The target is a GYD domain-containing protein from a Rhodospirillaceae bacterium. Its binding site is made of helices and neighboring loops, with nonpolar side chains set among charged ones.

The target sequence, which may be one domain of the protein: MPLFMTEAKFTEETLGLMTTRPSDRPDAVAKVIEAHGGKLQNFYWVFGDTDVVFTYEARNNETALAILMALSNGDAVAFHKTRVLISNKEAMAAMRRAGRVKTGYTWPRREWEGWIDEGGEG

The starting binder, an antibody Fv: VH: QVQLVQSGAEVKKPGSSVKVSCKASGGSLYFHYVSWVRQAPGQGLEWMGGILAFLGLDNYAQKFQGRVTITADESTSTAYMELSSLRSEDTAVYYCARTSSSVGLFLPIWGQGTMVTVSS VL: DIQMTQSPSTLSASVGDRVTITCRASRDISNKLAWYQQKPGKAPKLLIYLASNLHSGVPSRFSGSGSGTEFTLTISSLQPDDFATYYCQQKSPGFLFTFGGGTKVEIK

Predicted starting complex, target first:
């Protein structure tokens, strides 16, 4: 399944509620994600312009968007940013494909000539 | 268009408890803060407390701490307010109201109110 | 606890009058204030949020201003439908709400 990372900032109203009674925030987020067939992987509190960052699997972009709409339409989250994560293995496969382009275009040589594929010229 | 429908009027004796329900239709309460506000006859609005059910977080005005319990049931889209140790001064109309982020987390959506009369 | 002092408590006015209602907070609440209208036997109705933003469906003769500790609700030309009680309400972090004592606008 595709992997997503969301950073979110809680509303000041919600943060103020949290000081009255600690609760397991990852559990609440996990329930929303799981209701859409996804899986929460990691959850962290962060310093900066957001309060939390979490990673999760979702079937596709539409599912991830539905999760985010549910969270954004409520009162807990002030704003969020989401990225699709690409594994290093997937990135390496993409690099090998980019190196094998046969378009009739000859790439300028660079000091890092290791980006040439097996069928290419050095 | 979310509507909040509250349970019917109640007459109670001093020292008893009352539990008022607030059911949402055409929308959900789970991800929104639900507030309870009361109004004694001829008096102003008095905030009592509320709940954000998604995170399991409830809070109370200091005046009501210890006497009010606010809960919610996601499966029925219903919030509840229970006031214990009733006194004649608790005679009032009790409203539920839901916040919305589109209006800065103020209260655009109100139930119709529930009259609770406390008399011997 | 933040206290909200609303004035006047009662106001007599005629149709067409300009009406001004004041709300004062015991400390700085930035723009975290709303105004509500309530008619007898009815739930309150949101008019203004975040001090100056008009809620959808509210007539443009209503306006709000102020920040910090002093806020006003103005009705530029009072209509028959506007005879009601008006409440201000602050919110603080943690969903902590306080209502003002109310202003009843009556027919002169």
């Amino acid at each position: 399944m595709p992997l997503f990372m969301t950073e979110a900032k809680f509303t000041e109203e919600t943060l103020g509620l949290m000081t009255t009674r600690p609760s397991d925030r990852p559990d609440a987020v996990a329930k929303v994600i799981e209701a859409h067939g996804g899986k929460l992987q990691n959850f962290y509190w962060v310093f900066g312009d957001t309060d939390v960052v979490f990673t999760y699997e979702a079937r596709n972009n539409e599912t991830a968007l539905a999760i985010l709409m549910a969270l954004s339409n409520g009162d807990a989250v002030a704003f969020h940013k989401t990225r699709v994560l690409i594994s290093n293995k997937e990135a390496m496969a993409a690099m090998r494909r980019a190196g094998r382009v046969k378009t009739g275009y000859t790439w300028p040589r660079r000091e890092w000539e290791g980006w040439i594929d097996e069928g290419g010229e050095g | 268009q979310v509507q909040l429908v509250q349970s019917g009027a109640e007459v109670k004796k001093p020292g008893s408890s009352v539990k008022v329900s607030c059911k949402a239709s055409g929308g959900s309460l789970y991800f929104h803060y639900v507030s309870w506000v009361r109004q004694a006859p001829g008096q102003g609005l008095e905030w009592m407390g509320g709940i954000l059910a998604f995170l399991g977080l409830d809070n109370y005005a200091q005046k009501f701490q210890g006497r009010v319990t606010i809960t919610a049931d996601e499966s029925t889209s219903t919030a509840y307010m229970e006031l214990s140790s009733l006194r004649s001064e608790d005679t009032a109309v009790y409203y539920c109201a839901r916040t919305s982020s589109s209006v800065g987390l103020f209260l655009p959506i109100w139930g119709q109110g529930t009259m609770v009369t406390v008399s011997s | 606890d933040i206290q909200m002092t609303q004035s006047p408590s009662t106001l007599s006015a005629s149709v067409g009058d300009r009406v001004t209602i004041t709300c004062r907070a015991s400390r700085d609440i930035s723009n975290k204030l709303a105004w509500y209208q309530q008619k007898p036997g009815k739930a309150p109705k949101l008019l203004i949020y975040l001090a100056s933003n008009l809620h959808s469906g509210v007539p443009s003769r209503f306006s709000g201003s102020g920040s910090g500790t002093e806020f006003t609700l103005t009705i530029s030309s009072l209509q028959p439908d506007d005879f009601a009680t008006y409440y201000c309400q602050q919110k603080s972090p943690g969903f902590l709400f306080t209502f003002g004592g109310g202003t009843k606008v009556e027919i002169k």

Numbering runs sequentially along each chain. All structures and binding changes here are computed predictions, not experimental observations.

At the start, the heavy-chain loops meet the target around L17, V32 and D75, while the light-chain loops reach target E12 and E13. Each variant is built on and compared with the baseline, the best design so far.

Where would you sort heavy-chain Y33L, L52Y and D58Y, made together: stronger binder, weaker binder or no change? A far weaker binder, by prediction. In the baseline, heavy-chain Y33 and L52 rest against target L17, heavy-chain Y33 makes a backbone hydrogen bond to target D75, and heavy-chain D58 forms a salt bridge with target R21. The substitutions alter those nonpolar side chains and remove a charge. Either could hurt, but the variant cannot be placed reliably on the target, so the cause stays open. The starting design remains the baseline.

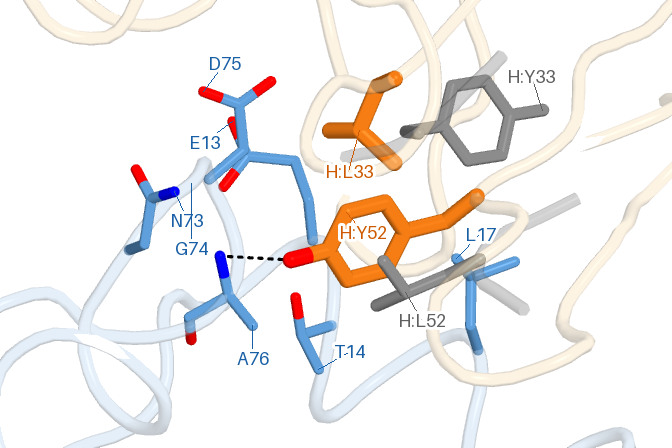
Heavy-chain L52Y and Y33L near target L17, D75 and A76, with old side chains in gray, new ones in orange and target residues in blue. The close-ups each come from a single predicted structure, whose polar contacts are dashed; the discussion ignores those that don't recur across predictions.

Would heavy-chain S101K tighten or loosen the grip on the target? Tighten it, the prediction says. The serine, in CDR-H3, only grazes target N73, G74 and D75. Lysine lies along target D75 and V77 and hydrogen-bonds to the backbone of target S72, G74 and V77. A helix ends here, and helix ends often expose carbonyl oxygens, which probably suit a long side chain with a positive tip. S101K joins the baseline.

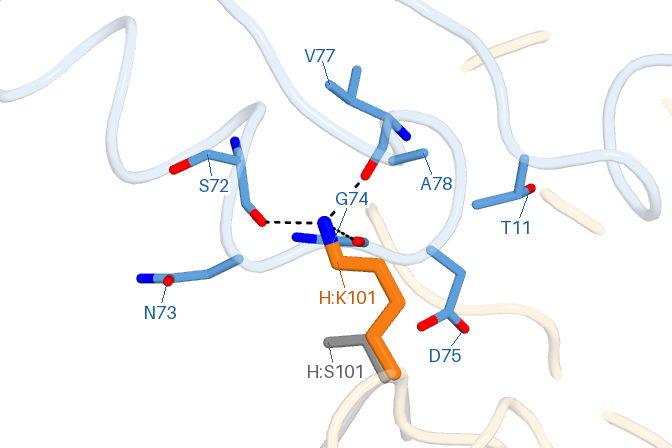
Heavy-chain S101K beside target S72, G74, D75 and V77.

Suppose you could order the heavy-chain T99N variant: would it bind better or worse than the baseline? Far worse; predicted binding drops sharply. This CDR-H3 threonine hydrogen-bonds to target D75. Asparagine can also donate a hydrogen bond, but its reach and shape differ, and no dependable complex emerges. Being polar is apparently not enough here, and threonine stays.

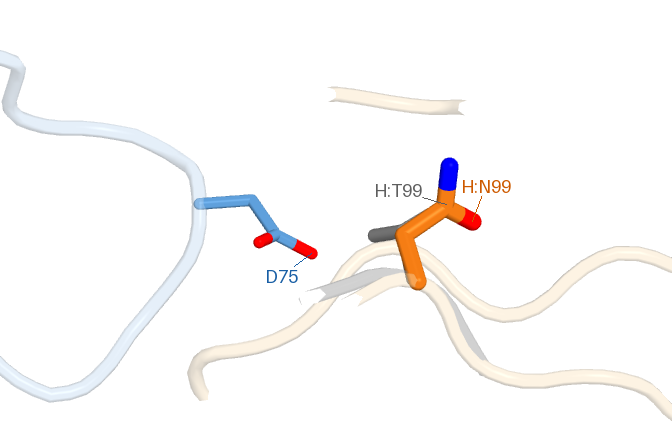
Heavy-chain T99N beside target D75.

How would you rate heavy-chain G56I: better binder, worse binder or equivalent? About equivalent, as computed. This CDR-H2 glycine makes a backbone hydrogen bond to target R21, whereas isoleucine merely brushes that residue. The bond seems dispensable, and the added bulk finds little to settle against. The baseline keeps glycine.

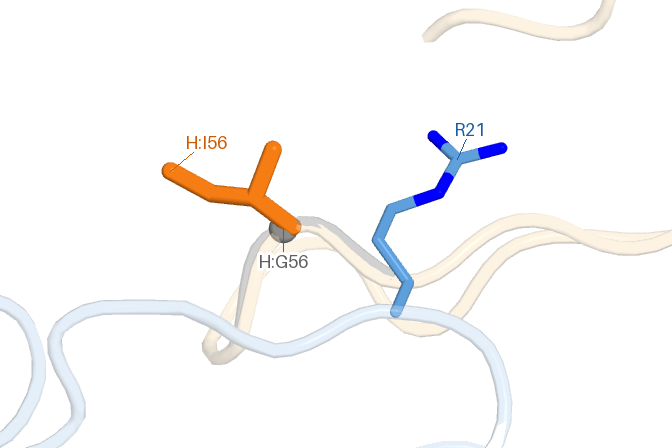
Heavy-chain G56I next to target R21.

How do heavy-chain L52R and light-chain F95S change affinity for the target? They are predicted to lower it greatly. In the baseline, the leucine touches target L17 and A76, and the phenylalanine touches target E13 and L17. Putting a charge on one side of target L17 and removing a ring from another plausibly spoils a nonpolar cluster. Without a trustworthy structure or separate variants, the blame cannot be divided. Neither substitution is kept.

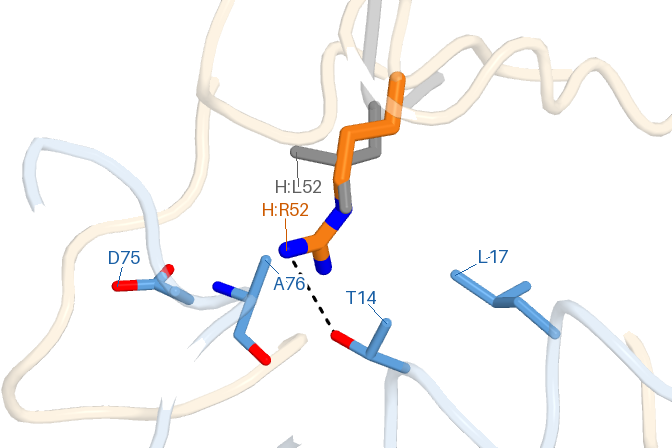
Heavy-chain L52R near target T14, L17, D75 and A76.

Can you say what heavy-chain L57I and light-chain P93T do to binding? They leave predicted binding about as it is. Isoleucine keeps the leucine's contacts with target L17 and M18 but loses target R25. Threonine settles against target E12, which the proline only skims in the baseline, while heavy-chain L52 loses touch with target A76. These small shifts may offset one another, and the baseline is unchanged.

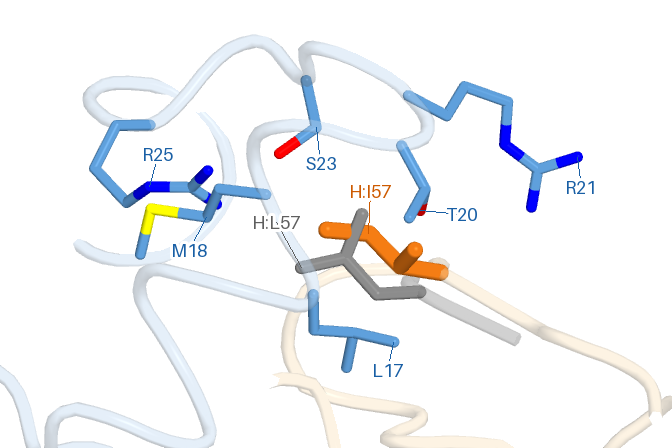
Heavy-chain L57I near target L17, M18 and R25.

Which bin does light-chain F95Y belong in: stronger binder, weaker binder or no change? No real change, by prediction. The CDR-L3 ring still lies against target E13 and L17, and its new hydroxyl hydrogen-bonds to target T14. Heavy-chain L52 again loses target A76. A new hydrogen bond need not bring a net gain, since both partners give up bonds to water to form it. Phenylalanine stays.

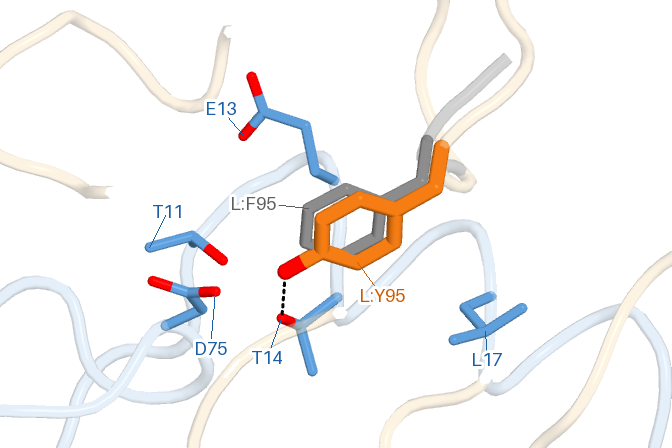
Light-chain F95Y beside target E13, T14 and L17.

Would heavy-chain L52F and L55I, with light-chain N31D, tighten or loosen the grip? They tighten the modelled grip. Phenylalanine keeps target L17 and A76 and also reaches target D75. Where heavy-chain L55 makes only glancing contacts, isoleucine sits against target T14 and M18 and forms backbone hydrogen bonds to target S23 and R25. Light-chain position 31 has no stable contact before or after.

Their neighbors adjust too. Heavy-chain F54 and D58 gain backbone hydrogen bonds to target R25 and R21, respectively, and heavy-chain L57 meets target R21. Heavy-chain G56 loses its bond to that arginine, and heavy-chain Y33 leaves target L17. A better-seated CDR-H2 is a likely explanation, though no single substitution can take the credit. All three enter the baseline.

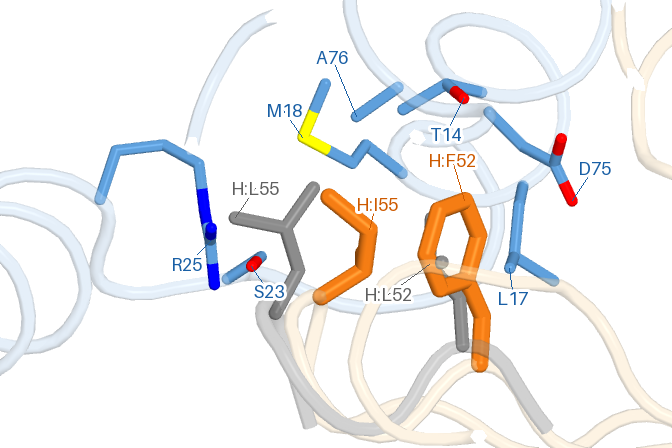
Heavy-chain L55I and L52F among target T14, L17, M18, S23, R25, D75 and A76.

If you ordered light-chain K32N, should you expect better or worse binding? Neither; the prediction is about the same. This CDR-L1 lysine forms a salt bridge with target E12 in the starting design but hardly reaches it in the current baseline. Asparagine makes no lasting contact, and light-chain K91 gains packing against target E13. There seems to be little to lose here, and the substitution is not carried forward.

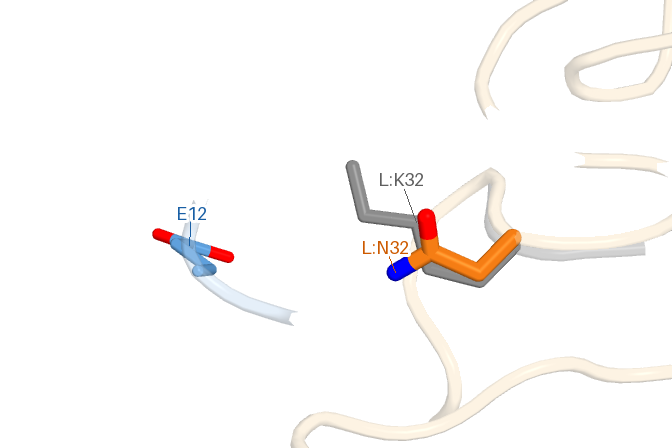
Light-chain K32N near target E12.

Do heavy-chain G56R and L57I make a better, worse or equivalent binder? A better one, as computed. The glycine by now has no consistent contact, whereas arginine forms a salt bridge with target D27 and leans on target A28, despite the nearby positive charge of target K31. Isoleucine touches target L17, M18 and R21, just as leucine does. The new contacts point to the arginine, but it is not tested alone. Both substitutions join the baseline.

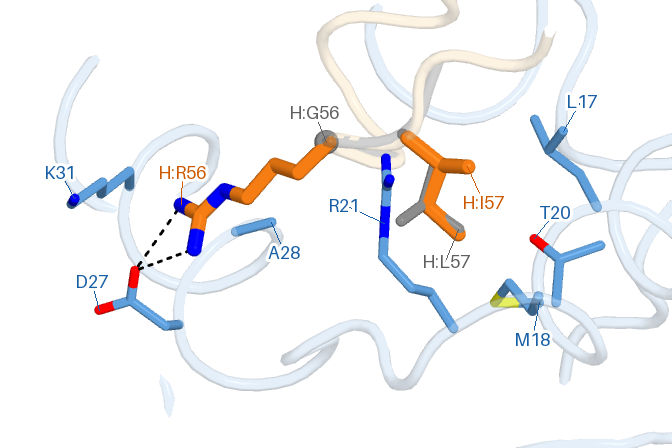
Heavy-chain L57I and G56R near target L17, M18, R21, D27, A28 and K31.

What happens to affinity with heavy-chain S100P and light-chain G94P? It is expected to fall steeply. The serine only brushes target D75, but the glycine makes a backbone-to-backbone hydrogen bond with target E13. Proline restricts the backbone and has no amide hydrogen to donate, so it could disturb either loop. The variant yields no reliable structure to show which, and both prolines are dropped.

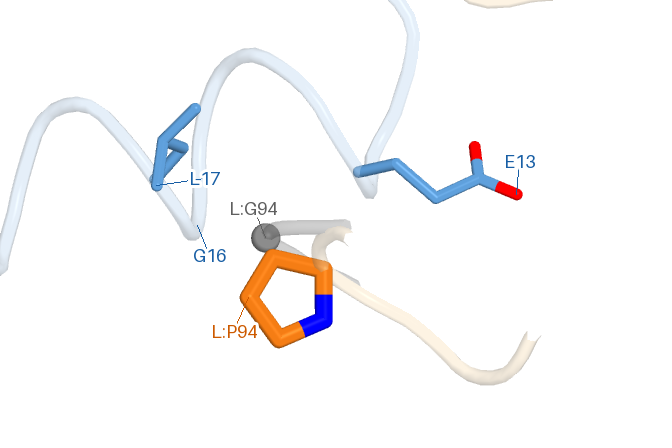
Light-chain G94P beside target E13, G16 and L17.

How does light-chain K91W change binding? It badly erodes predicted binding. This CDR-L3 lysine forms a salt bridge with target E13. Tryptophan removes the charge and adds a bulky ring, and the binder finds no convincing position on the target. Lost attraction, crowding or both could be responsible. Lysine stays.

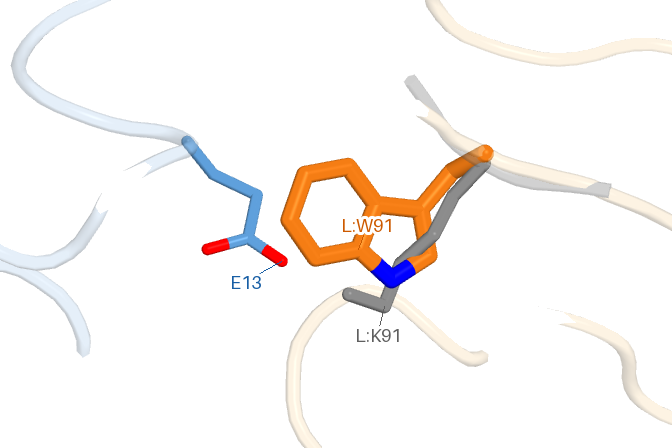
Light-chain K91W near target E13, with the variant laid onto the baseline's pose.

Where do heavy-chain F31N and F52Y fall: stronger binder, weaker binder or no change? A much weaker binder, by prediction. Asparagine preserves the backbone hydrogen bond to target D75 but gives up the ring's contacts with target V32 and A70. Heavy-chain F54 also loses target V32 and L71, and heavy-chain I55 loses its bond to target R25. Tyrosine keeps the packing at position 52 and adds hydrogen bonds to the backbone of target D75 and A76, while heavy-chain Y33 and I55 gain target L17. Uncovering the nonpolar patch around target V32 may be costly, though either substitution could contribute. The baseline stands.

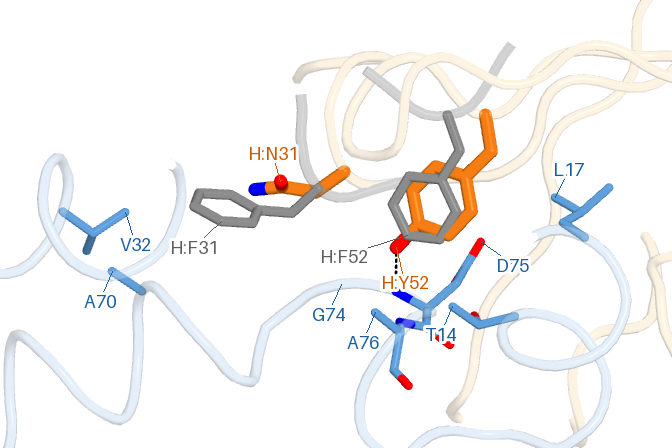
Heavy-chain F52Y and F31N near target L17, V32, A70, D75 and A76.

Would the grip tighten or loosen with heavy-chain F31I and D58A? It is predicted to loosen greatly. Isoleucine retains the backbone bond to target D75 but touches target N73 and G74 instead of V32 and A70. Alanine removes the salt bridge with target R21. Heavy-chain F54 loses target A28 and V32 and its bond to target R25, and extra packing elsewhere on target L17 and E13 evidently does not compensate. The ring and the salt bridge go together, so their shares are unknown. Neither substitution is kept.

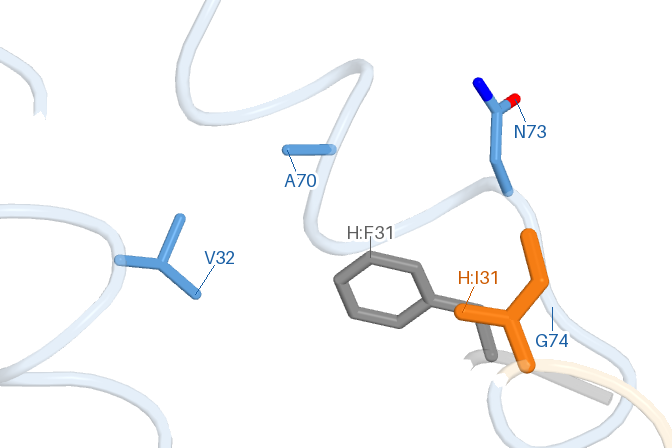
Heavy-chain F31I near target V32, A70, N73 and G74.

Suppose you order heavy-chain F52Y alone: does it bind better or worse than the baseline? Worse; computed binding drops. Tyrosine keeps target L17, D75 and A76 and again hydrogen-bonds to the backbone of the last two, while heavy-chain H32 gains target G74. The contacts do not explain the loss, though burying a hydroxyl may cost more than its bonds repay. The drop is smaller than with F31N included, suggesting that F31N does harm of its own. Phenylalanine stays.

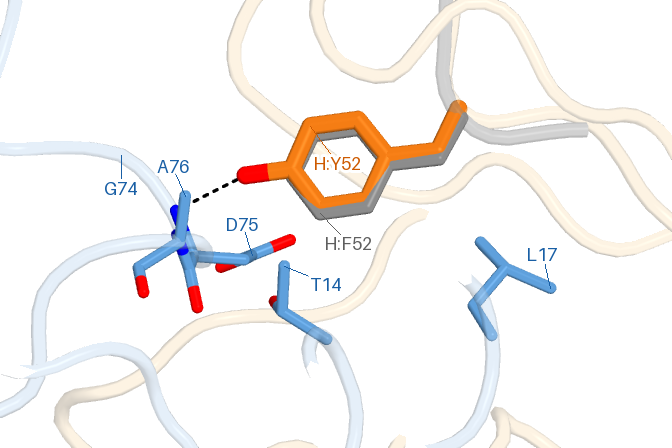
Heavy-chain F52Y beside target L17, G74, D75 and A76.

How would you judge heavy-chain Y33W, F52I and L105Y: better binder, worse binder or equivalent? A far worse binder, as modelled. All three original residues meet target D75: the tyrosine through a backbone hydrogen bond, the phenylalanine while touching target L17 and A76, and the leucine while touching target T11 and E13. Enlarging two side chains and shrinking the third may upset a close fit, but there is no credible complex to inspect. The baseline is retained.

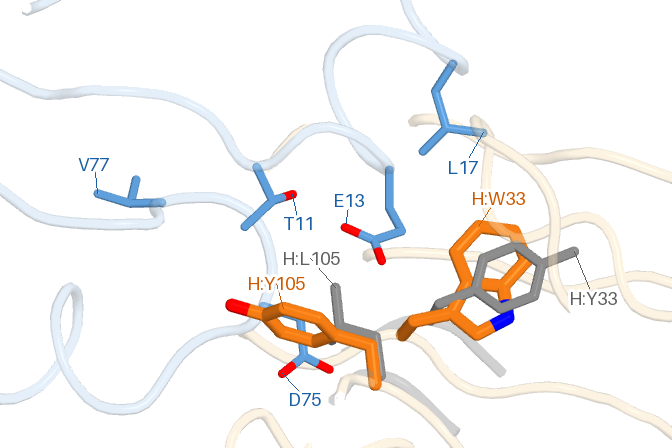
Heavy-chain L105Y and Y33W near target T11, E13, L17 and D75.

How does heavy-chain I57W change affinity? It lowers predicted affinity sharply. Tryptophan keeps target L17 and R21 and adds a hydrogen bond to target T20, but loses target M18. Heavy-chain I55 loses its backbone bonds to target S23 and R25, and heavy-chain R56 comes off target A28. Despite new packing elsewhere on target L17 and G74, the large ring seems to unseat CDR-H2. Isoleucine stays.

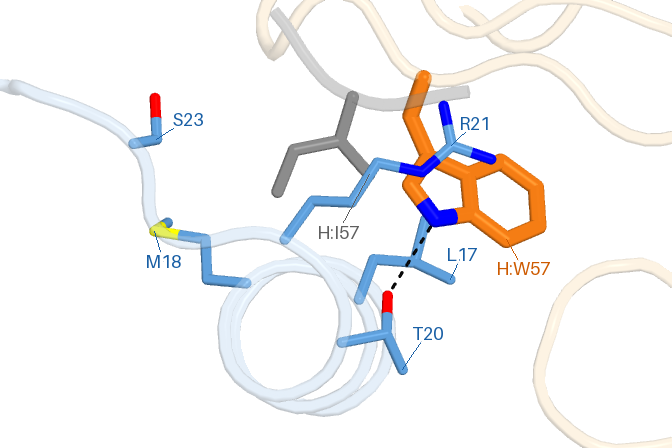
Heavy-chain I57W near target L17, M18, T20, R21 and S23.

The best design overall carries heavy-chain L52F, L55I, G56R, L57I and S101K, with light-chain N31D. It is predicted to bind far better than the start, and its interface is modelled with confidence.

Its sequence: VH: QVQLVQSGAEVKKPGSSVKVSCKASGGSLYFHYVSWVRQAPGQGLEWMGGIFAFIRIDNYAQKFQGRVTITADESTSTAYMELSSLRSEDTAVYYCARTSKSVGLFLPIWGQGTMVTVSS VL: DIQMTQSPSTLSASVGDRVTITCRASRDISDKLAWYQQKPGKAPKLLIYLASNLHSGVPSRFSGSGSGTEFTLTISSLQPDDFATYYCQQKSPGFLFTFGGGTKVEIK

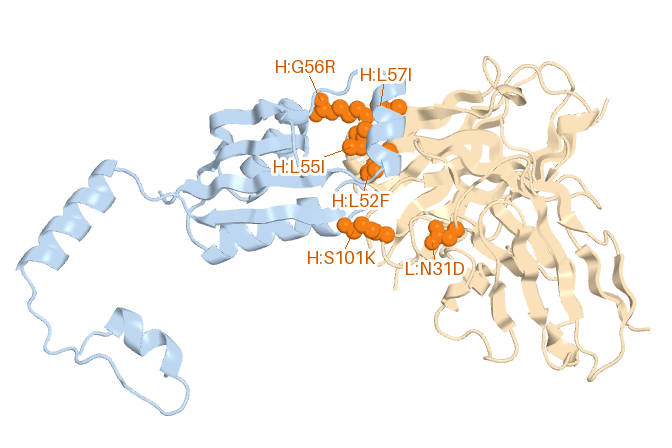
The whole final complex, with the target in pale blue, the binder in pale orange and side chains that differ from the start as orange spheres.

What, then, does this target want from a binder? The predictions favor well-fitted nonpolar side chains on two patches. Heavy-chain F31 and F54 cover the one around target V32, A70 and L71, while heavy-chain F52, I55 and I57 and light-chain F95 cover the one around target L17 and M18. Target D75 is held by hydrogen bonds from heavy-chain residues 31 to 33 and T99, with heavy-chain L105 alongside.

The predictions also favor lysine at heavy-chain 101, reaching the backbone at the target's helix end, and designs that pair opposite charges: heavy-chain R56 with target D27, heavy-chain D58 with target R21, and light-chain K91 with target E13. They tolerate light-chain K32N and F95Y. They disfavor heavy-chain T99N and F52Y, and tryptophan at heavy-chain 57 or light-chain 91. Less certainly, because the evidence comes from combined substitutions, they disfavor losing the heavy-chain F31 ring, a charge at heavy-chain 52, and prolines at heavy-chain 100 and light-chain 94.